# Shaping an antibody interface on yeast YLR179C

The surface this antibody covers on YLR179C, an uncharacterized protein from Saccharomyces cerevisiae, consists mostly of loops. It includes a stretch rich in glycine and proline, a pair of adjacent isoleucines, and a C-terminal tail that mixes polar and aromatic side chains.

Target sequence: MSSAIVAKLNKEDIIKDTVKDLAFEILGELSVSYVDSDDIKLGNPMPMEATQAAPTIKFTPFDKSQLSAEDKLALLMTDPDAPSRTEHKWSEVCHYIITDIPVEYGPGGDIAISGKGVVRNNYIGPGPPKNSGYHRYVFFLCKQPKGADSSTFTKVENIISWGYGTPGAGAYDYIKENNLQLVGANYYMVENTTVDFNYDM

The binder is an Fv, and its starting sequence is: VH: QVQLVQSGAEVKKPGSSVKVSCKASGYTFTSTYMHWVRQAPGQGLEWIGTISPDSGNTAYNQKFQGRATITADKSTSTAYMELSSLRSEDTAVYYCAKDFYGLERAFDYWGQGTLVTVSS VL: QIQLTQSPSSLSASVGDRVTITCSASSSVRYMYWYQQKPGKAPKAWIYYAINRASGVPSRFSGSGSGTDYTLTISSLQPEDFATYYCQQYHRHPLTFGGGTKVEIK

Predicted structure:
């Protein structure tokens, strides 16, 4: 399961472009689902209109012993492809940040991610520029450092380059700066093929 | 750096037309929409219409349909708004503003404004 | 069309006060946008996607809300915050703005 997830992330350059040289280990399955749509399947295309409301996000550890009741989790969502896959002057775009997510198991053995913790940056649905091709929308689940004071985590006050002021900066810099440990990932692709002025999605 | 530079102030008589220009620089002109908004003295903001410079397609506030014409010239990265059959009520500052991009929909940069005064 | 009603239309407050401006939409919108305009100047993007500060906007400004009811809050009013604030919807045409809230410092 872990090696298959990593292999697929590598196939679409998620590791190269967003994880870079961070040490990580995938500890479970990060489930992302939208109303009236199938669950996200590592890199599937999604209709832009289906992704505009915040998704339901859950995490199912492969082995519960690798997370303790005292751990806190953080969810990150990023678009590394702004304005396109080949031009990155607006990259990365921050789409969602939740911190302080408790490790609490539901009846199915999963941890509720969405609807828990502290929302630092509200969900912004995918909105790639028209005719910019597919953008990757990447979700990372991280374990926070034991005993960390999340009030000291970087404040992301501009979604462009996560506010770091350097094209290409984003989730990598946030994870590294705040000593987060990457433990889950998923992604999908969205392109904007709407006719002009169609805002009702 | 993004910059929208508008043409200068105009004084017009009722019944005439005005054409305001908005030259864009610092971004890809065809990558997002351009909006036109006006503000009468002491009043709020009113959307006139929008153009997609890529396609040339336009949408108008129905209040201005038939009087406003919005165009764009890709070769000069310039948008235009022409308002015909001017009335004194059309006295306002006219702004162009670019869309942020995609569905992220904010007017992130505005031109400096063009005062159009309609008086007899 | 979606009508946006801002409240109050004007207010006067002291430096350090907490100020809250509301914007109510006649039907649900996905996000609310806020602009600051100083006298004689073009509006500036201030809050987008209901909660995200535009570049250079001080952390004392925050946005909140969803559906039909949105707020802009200034946690500790400063003299440079004298301006008119407009909400805006981009859910459907015609694009509409609120009537504005003029904030004056005592």
């Amino acid at each position: 399961m872990s090696s298959a997830i990593v292999a697929k992330l590598n196939k679409e350059d998620i590791i190269k472009d967003t994880v870079k040289d961070l040490a990580f280990e995938i500890l479970g399955e990060l489930s992302v689902s939208y109303v009236d749509s199938d669950d996200i399947k590592l890199g599937n295309p999604m209709p832009m209109e289906a992704t505009q409301a915040a998704p339901t996000i859950k995490f199912t550890p492969f082995d519960k012993s690798q997370l303790s009741a005292e751990d806190k989790l953080a969810l990150l969502m990023t678009d590394p492809d702004a304005p396109s896959r080949t031009e990155h002057k607006w990259s990365e775009v921050c789409h969602y940040i939740i911190t302080d997510i408790p490790v609490e198991y539901g009846p199915g053995g999963d941890i509720a991610i969405s609807g828990k913790g502290v929302v630092r940056n509200n969900y912004i649905g995918p909105g790639p520029p028209k005719n910019s091709g597919y953008h990757r929308y990447v979700f990372f689940l991280c374990k926070q450092p034991k005993g960390a004071d999340s009030s000291t985590f970087t404040k992301v006050e501009n979604i462009i380059s996560w506010g770091y002021g350097t094209p290409g900066a984003g989730a990598y810099d946030y994870i590294k700066e705040n000593n987060l440990q990457l433990v889950g990932a998923n992604y999908y692709m969205v392109e904007n093929t709407t006719v002009d002025f169609n805002y009702d999605m | 750096q993004v910059q929208l530079v508008q043409s200068g102030a105009e004084v017009k008589k009722p019944g005439s037309s005005v054409k305001v220009s908005c030259k864009a620089s610092g971004y890809t002109f065809t990558s997002t929409y351009m909006h036109w908004v006006r503000q009468a003295p002491g009043q709020g903001l009113e959307w006139i219409g929008t153009i997609s410079p890529d396609s040339g397609n336009t949408a108008y506030n129905q209040k201005f349909q038939g009087r406003a014409t919005i165009t764009a010239d890709k070769s000069t990265s310039t948008a235009y708004m022409e308002l015909s059959s001017l009335r004194s009520e059309d006295t306002a500052v006219y702004y162009c503003a670019k869309d942020f991009y995609g569905l992220e929909r904010a007017f992130d940069y505005w031109g400096q404004g063009t005062l159009v005064t309609v008086s007899s | 069309q979606i009508q946006l009603t801002q409240s109050p239309s004007s207010l006067s407050a002291s430096v350090g006060d907490r100020v809250t401006i509301t914007c109510s939409a006649s039907s649900s919108v996905r996000y609310m946008y806020w602009y600051q305009q100083k006298p004689g100047k073009a509006p500036k993007a201030w809050i987008y996607y209901a909660i995200n500060r535009a570049s250079g906007v001080p952390s004392r400004f925050s946005g909140s809300g969803s559906g039909t009811d949105y707020t802009l809050t200034i946690s500790s009013l400063q003299p440079e915050d004298f301006a008119t604030y407009y909400c805006q919807q981009y859910h459907r045409h015609p694009l509409t703005f609120g009537g504005g809230t003029k904030v004056e410092i005592k």

Every structure and outcome described here comes from computational prediction, and none has been measured. Numbering is sequential along each chain and follows no antibody scheme. Binder residues carry the label VH or VL, and all others belong to the target. Each candidate is compared with the parent, the best design up to that point.

## 1. VH N57S and VL I51S

The first candidate combines VH N57S with VL I51S, and predicted affinity is about the same. In CDR-H2, the serine keeps the asparagine's hydrogen bond to target D196 and also touches F197. In CDR-L2, isoleucine's packing against target N122 gives way to a hydrogen bond. Each serine still engages the original partner, which may explain the even result. The starting design remains the parent.

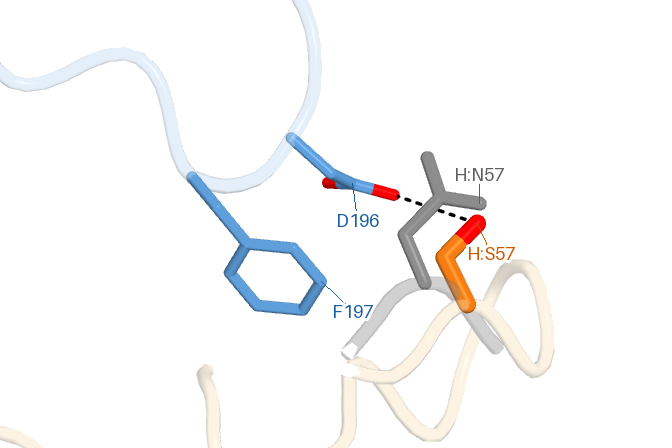
VH N57S beside target D196 and F197, with the old side chain in gray, the new one in orange and target residues in blue. Here and below, any dashes link polar atoms that lie close in one sampled model; the discussion ignores those that don't recur across predictions.

## 2. VH T32Y and VL I51Y

With VH T32Y and VL I51Y together, predicted affinity is much higher. The CDR-H1 threonine has no steady contact, whereas its replacement reaches target W90 and P129. The CDR-L2 tyrosine keeps isoleucine's contact with N122, extends to N121 and hydrogen-bonds to the N122 backbone. VH S31 also gains hydrogen bonding to the backbone of target K130.

Aromatic rings pack well against tryptophan and proline, a plausible source of the gain, although this candidate cannot separate the two edits. Both are carried forward.

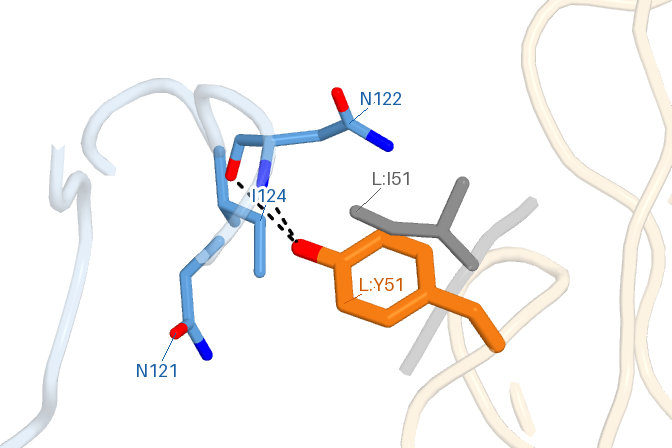
VL I51Y with target N121, N122 and I124.

## 3. VH G102K

VH G102K leaves predicted affinity essentially unchanged. This CDR-H3 glycine only grazes target G127, P128 and P129, while lysine lies along them and reaches K130. However, the binder shifts, and hydrogen bonds from VH G26 to target K89 and from VH S31 to K130 disappear. The gains and losses appear to cancel, and glycine stays.

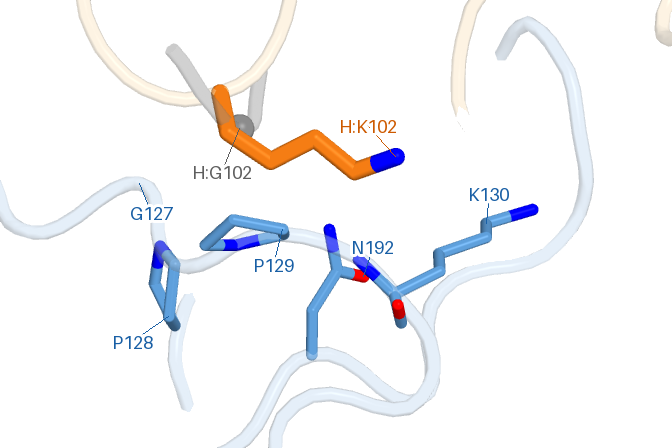
VH G102K with the target loop from G127 to K130.

## 4. VH T50F

Predicted affinity is much lower with VH T50F. In the parent, this CDR-H2 threonine rests against target F197. With phenylalanine, the binder cannot be placed reliably, so there are no new contacts to interpret. A reasonable inference is that the added ring takes space that the target's own ring needs. The edit is dropped.

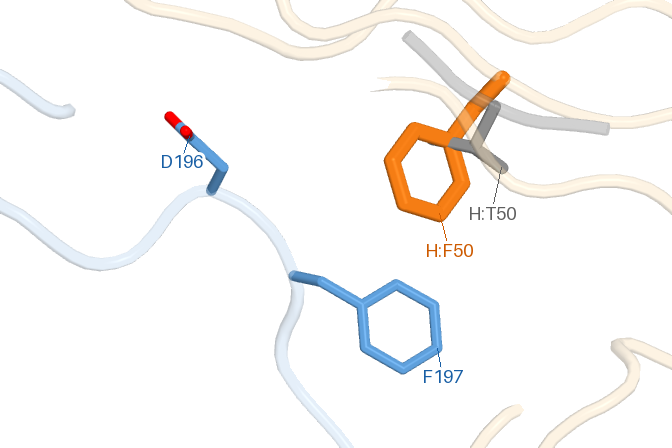
VH T50F with target D196 and F197.

## 5. VH R105I

The candidate carrying VH R105I matches the parent in predicted affinity. Neither arginine nor isoleucine makes a lasting target contact from this CDR-H3 position, which may be why removing the charge matters little. Elsewhere, VH L103 picks up target T194, and VL S55 loses a hydrogen bond to N158. The parent is retained.

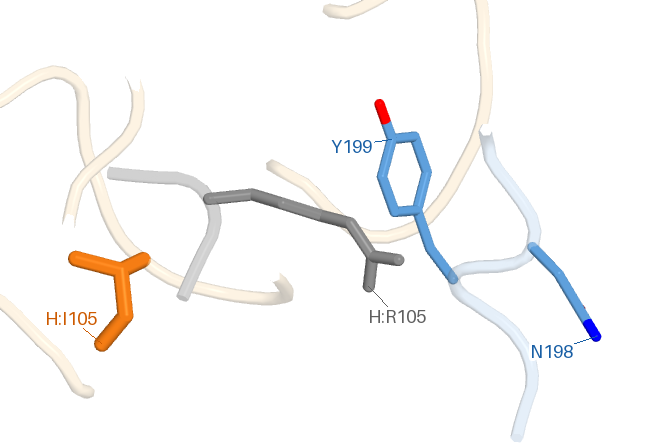
VH R105I with target N198 and Y199.

## 6. VH T50A

VH T50A gives slightly higher predicted affinity. Alanine touches target F197 just as threonine does, while VH Y101 gains contact with G127 and VL Y90 gains a hydrogen bond to Y199. Taken with the phenylalanine result, this suggests a tight space in which a methyl group is enough to support the target's ring. This candidate becomes the parent.

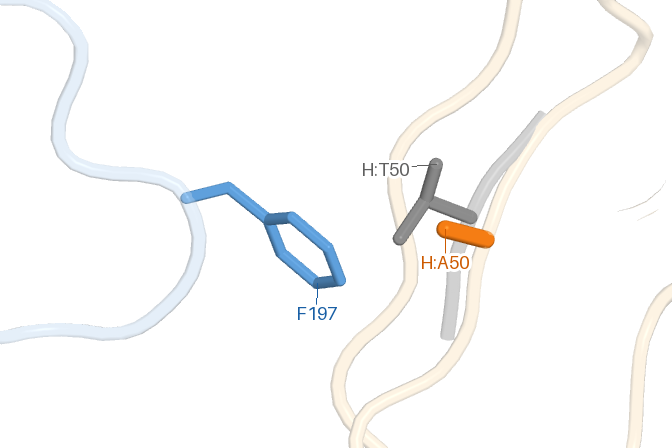
VH T50A beside target F197.

## 7. VH S52H

After VH S52H, predicted affinity is far lower. The CDR-H2 serine hydrogen-bonds to target D196, but histidine finds no stable partner, and the binder sits differently on the target. Although histidine can donate a hydrogen bond, its bulky, rigid ring probably cannot do so in the space around this carboxylate. The parent stays as it is.

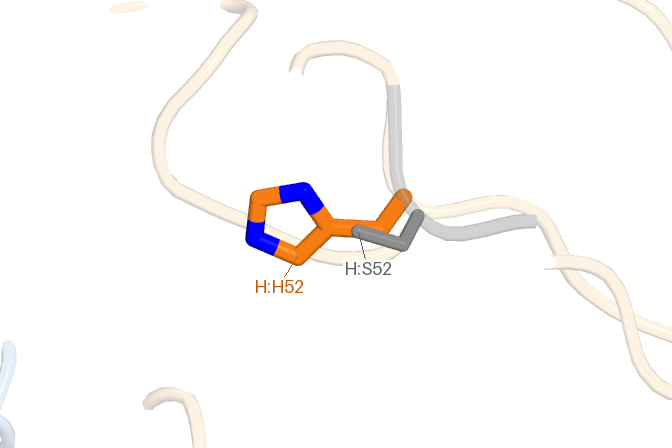
VH S52H, with the old binder laid onto the new pose and no target residue near enough to draw.

## 8. VH S52N

At the same position, VH S52N makes predicted affinity slightly higher. Asparagine preserves the hydrogen bond to target D196 and adds packing against it. New hydrogen bonds also join the VH T30 backbone to target N131, and VL N52 to the backbone of I159. Serine, histidine and asparagine together suggest that the site suits a compact donor. The edit is carried forward.

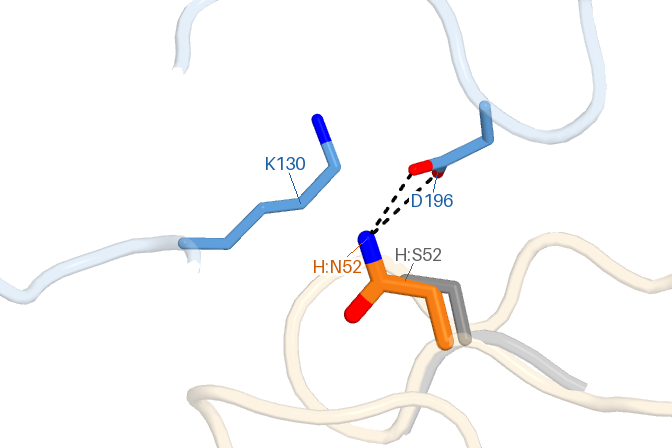
VH S52N with target K130 and D196.

## 9. VL H93F

VL H93F makes no appreciable difference to predicted affinity. The CDR-L3 histidine lies against target Y199, and phenylalanine extends that contact to F197 and M201. Around target I159, VH F100 and VL Y49 lose contact while VH L103 gains it. Broader packing at the edited residue thus need not improve the interface as a whole. The edit is not kept.

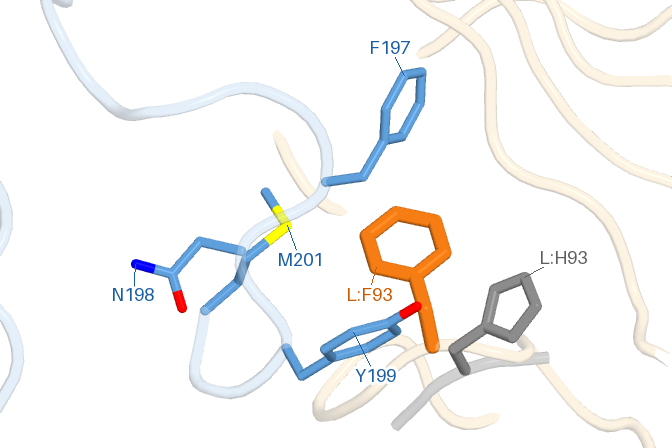
VL H93F with target F197, Y199 and M201.

## 10. VH N57K

With VH N57K, predicted affinity is probably lower. Lysine touches target D196 and F197 but loses the asparagine's hydrogen bond to D196, and no salt bridge forms despite the opposite charges. Serine retains that bond in candidate 1, so a short polar side chain seems better placed here than a long, flexible one. Asparagine stays.

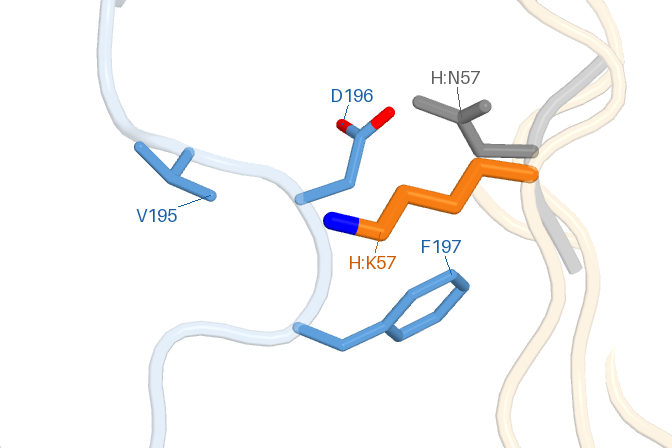
VH N57K with target V195, D196 and F197.

## 11. VL H93W

Predicted affinity is higher for VL H93W. Tryptophan exchanges histidine's contact with target Y199 for packing against F197 and M201. VH N57 also meets F197, and VL Y48 engages N158 and I159, although VL Y51 and VL N52 lose hydrogen bonds to the target backbone.

Phenylalanine reaches F197 and M201 too, without benefit, so simply touching them cannot be the explanation. The broader indole ring may fit this nonpolar patch more closely. This candidate is the new parent.

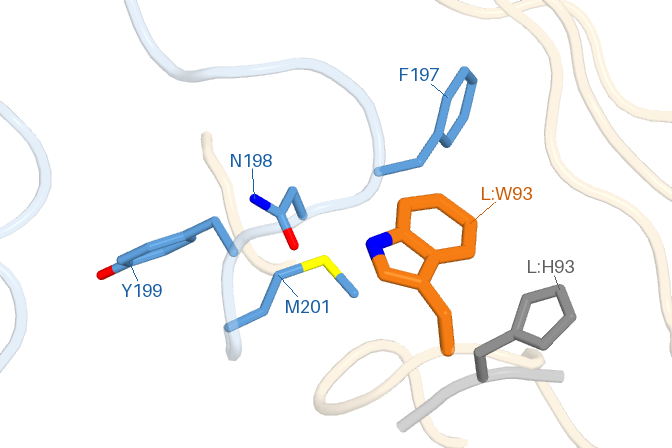
VL H93W with target F197, Y199 and M201.

## 12. VH A59F

VH A59F results in much lower predicted affinity. The CDR-H2 alanine sits against target F197, whereas phenylalanine meets D196 instead. VH N52 and VH D54 pick up T194, and CDR-H1 loses hydrogen bonds to K130 and N131. As at VH position 50, a large ring probably crowds F197 and disturbs the surrounding contacts. The parent keeps alanine.

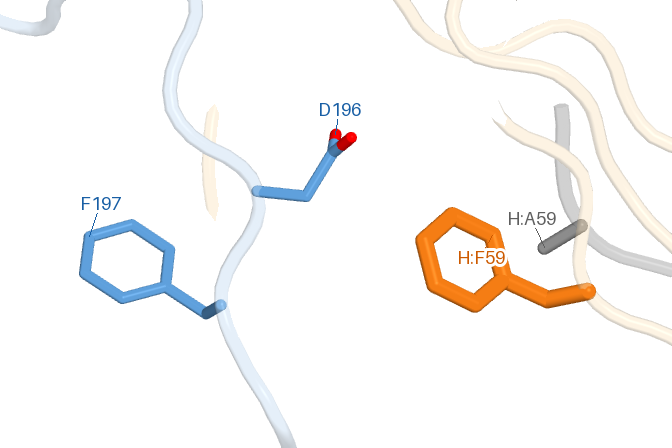
VH A59F with target D196 and F197.

## 13. VH T58I and VL Y51N

Pairing VH T58I with VL Y51N leaves predicted affinity about level. At the CDR-H2 position, threonine and isoleucine both merely brush target F197. In CDR-L2, asparagine gives up most of tyrosine's contact with N122, and CDR-H3 contacts rearrange as well. This tolerance hints that VL Y51 is not essential, though paired edits can mask each other. Neither is kept.

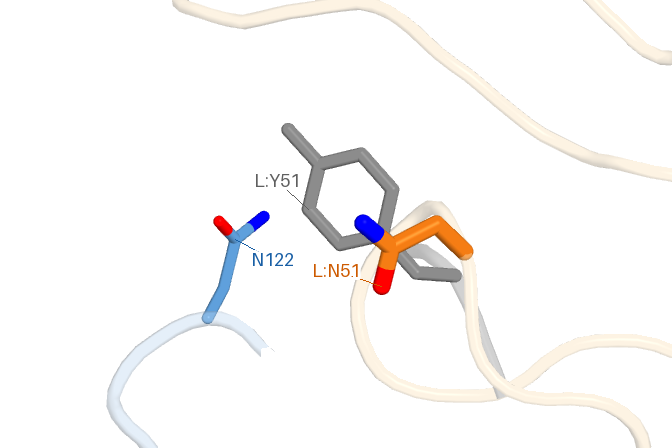
VL Y51N beside target N122.

## 14. VL H91F

For VL H91F, predicted affinity is slightly higher. The CDR-L3 histidine packs against target M201, and their backbones share a hydrogen bond, while phenylalanine has no persistent target contact. The contacts do not explain this gain. The edit is carried forward.

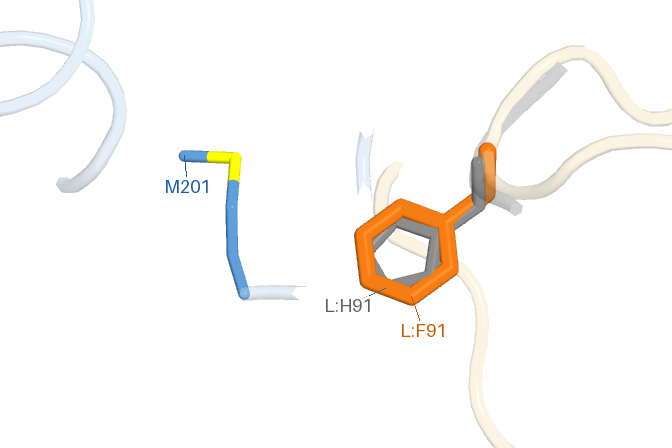
VL H91F with target M201.

## The resulting design

Candidate 14 is the best design overall, and its sequence is: VH: QVQLVQSGAEVKKPGSSVKVSCKASGYTFTSYYMHWVRQAPGQGLEWIGAINPDSGNTAYNQKFQGRATITADKSTSTAYMELSSLRSEDTAVYYCAKDFYGLERAFDYWGQGTLVTVSS VL: QIQLTQSPSSLSASVGDRVTITCSASSSVRYMYWYQQKPGKAPKAWIYYAYNRASGVPSRFSGSGSGTDYTLTISSLQPEDFATYYCQQYFRWPLTFGGGTKVEIK

It differs from the start by VH T32Y, VH T50A, VH S52N, VL I51Y, VL H91F and VL H93W. Its predicted affinity is much higher than that of the start, and the interface is modelled with moderate confidence.

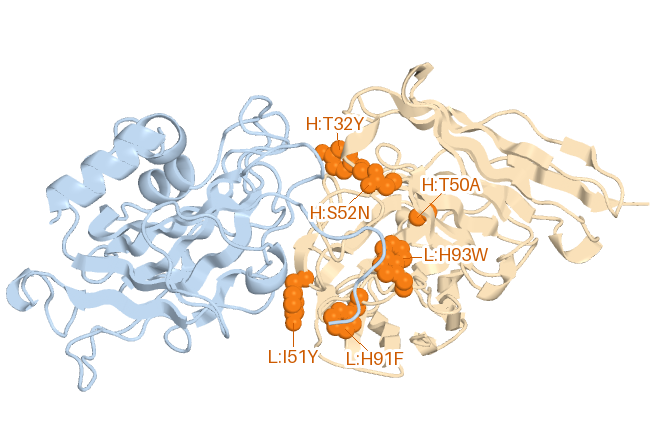
The whole final complex, with the target in pale blue, the binder in pale orange and side chains that differ from the start as orange spheres.

## What this target wants from a binder

The predictions favor a close fit around target D196 and F197. For D196, they favor compact hydrogen-bond donors: VH N52, VH S55 and VH N57. For F197, they favor small side chains at VH positions 50 and 59, with aromatic packing supplied by VH Y33 and VL W93.

Beyond the tail, the favored design places VH Y32 against target W90 and P129, and VL Y51 against N122, a pair whose large predicted benefit is seen only jointly. VL Y49 covers I124 and I159, and VL R53 forms a salt bridge with E157, although no candidate tests these positions.

The predictions argue against bulky rings at VH positions 50, 52 and 59, and probably against lysine at VH position 57. They favor aromatic side chains where the target leaves room, and short ones where its tail lies close against CDR-H2.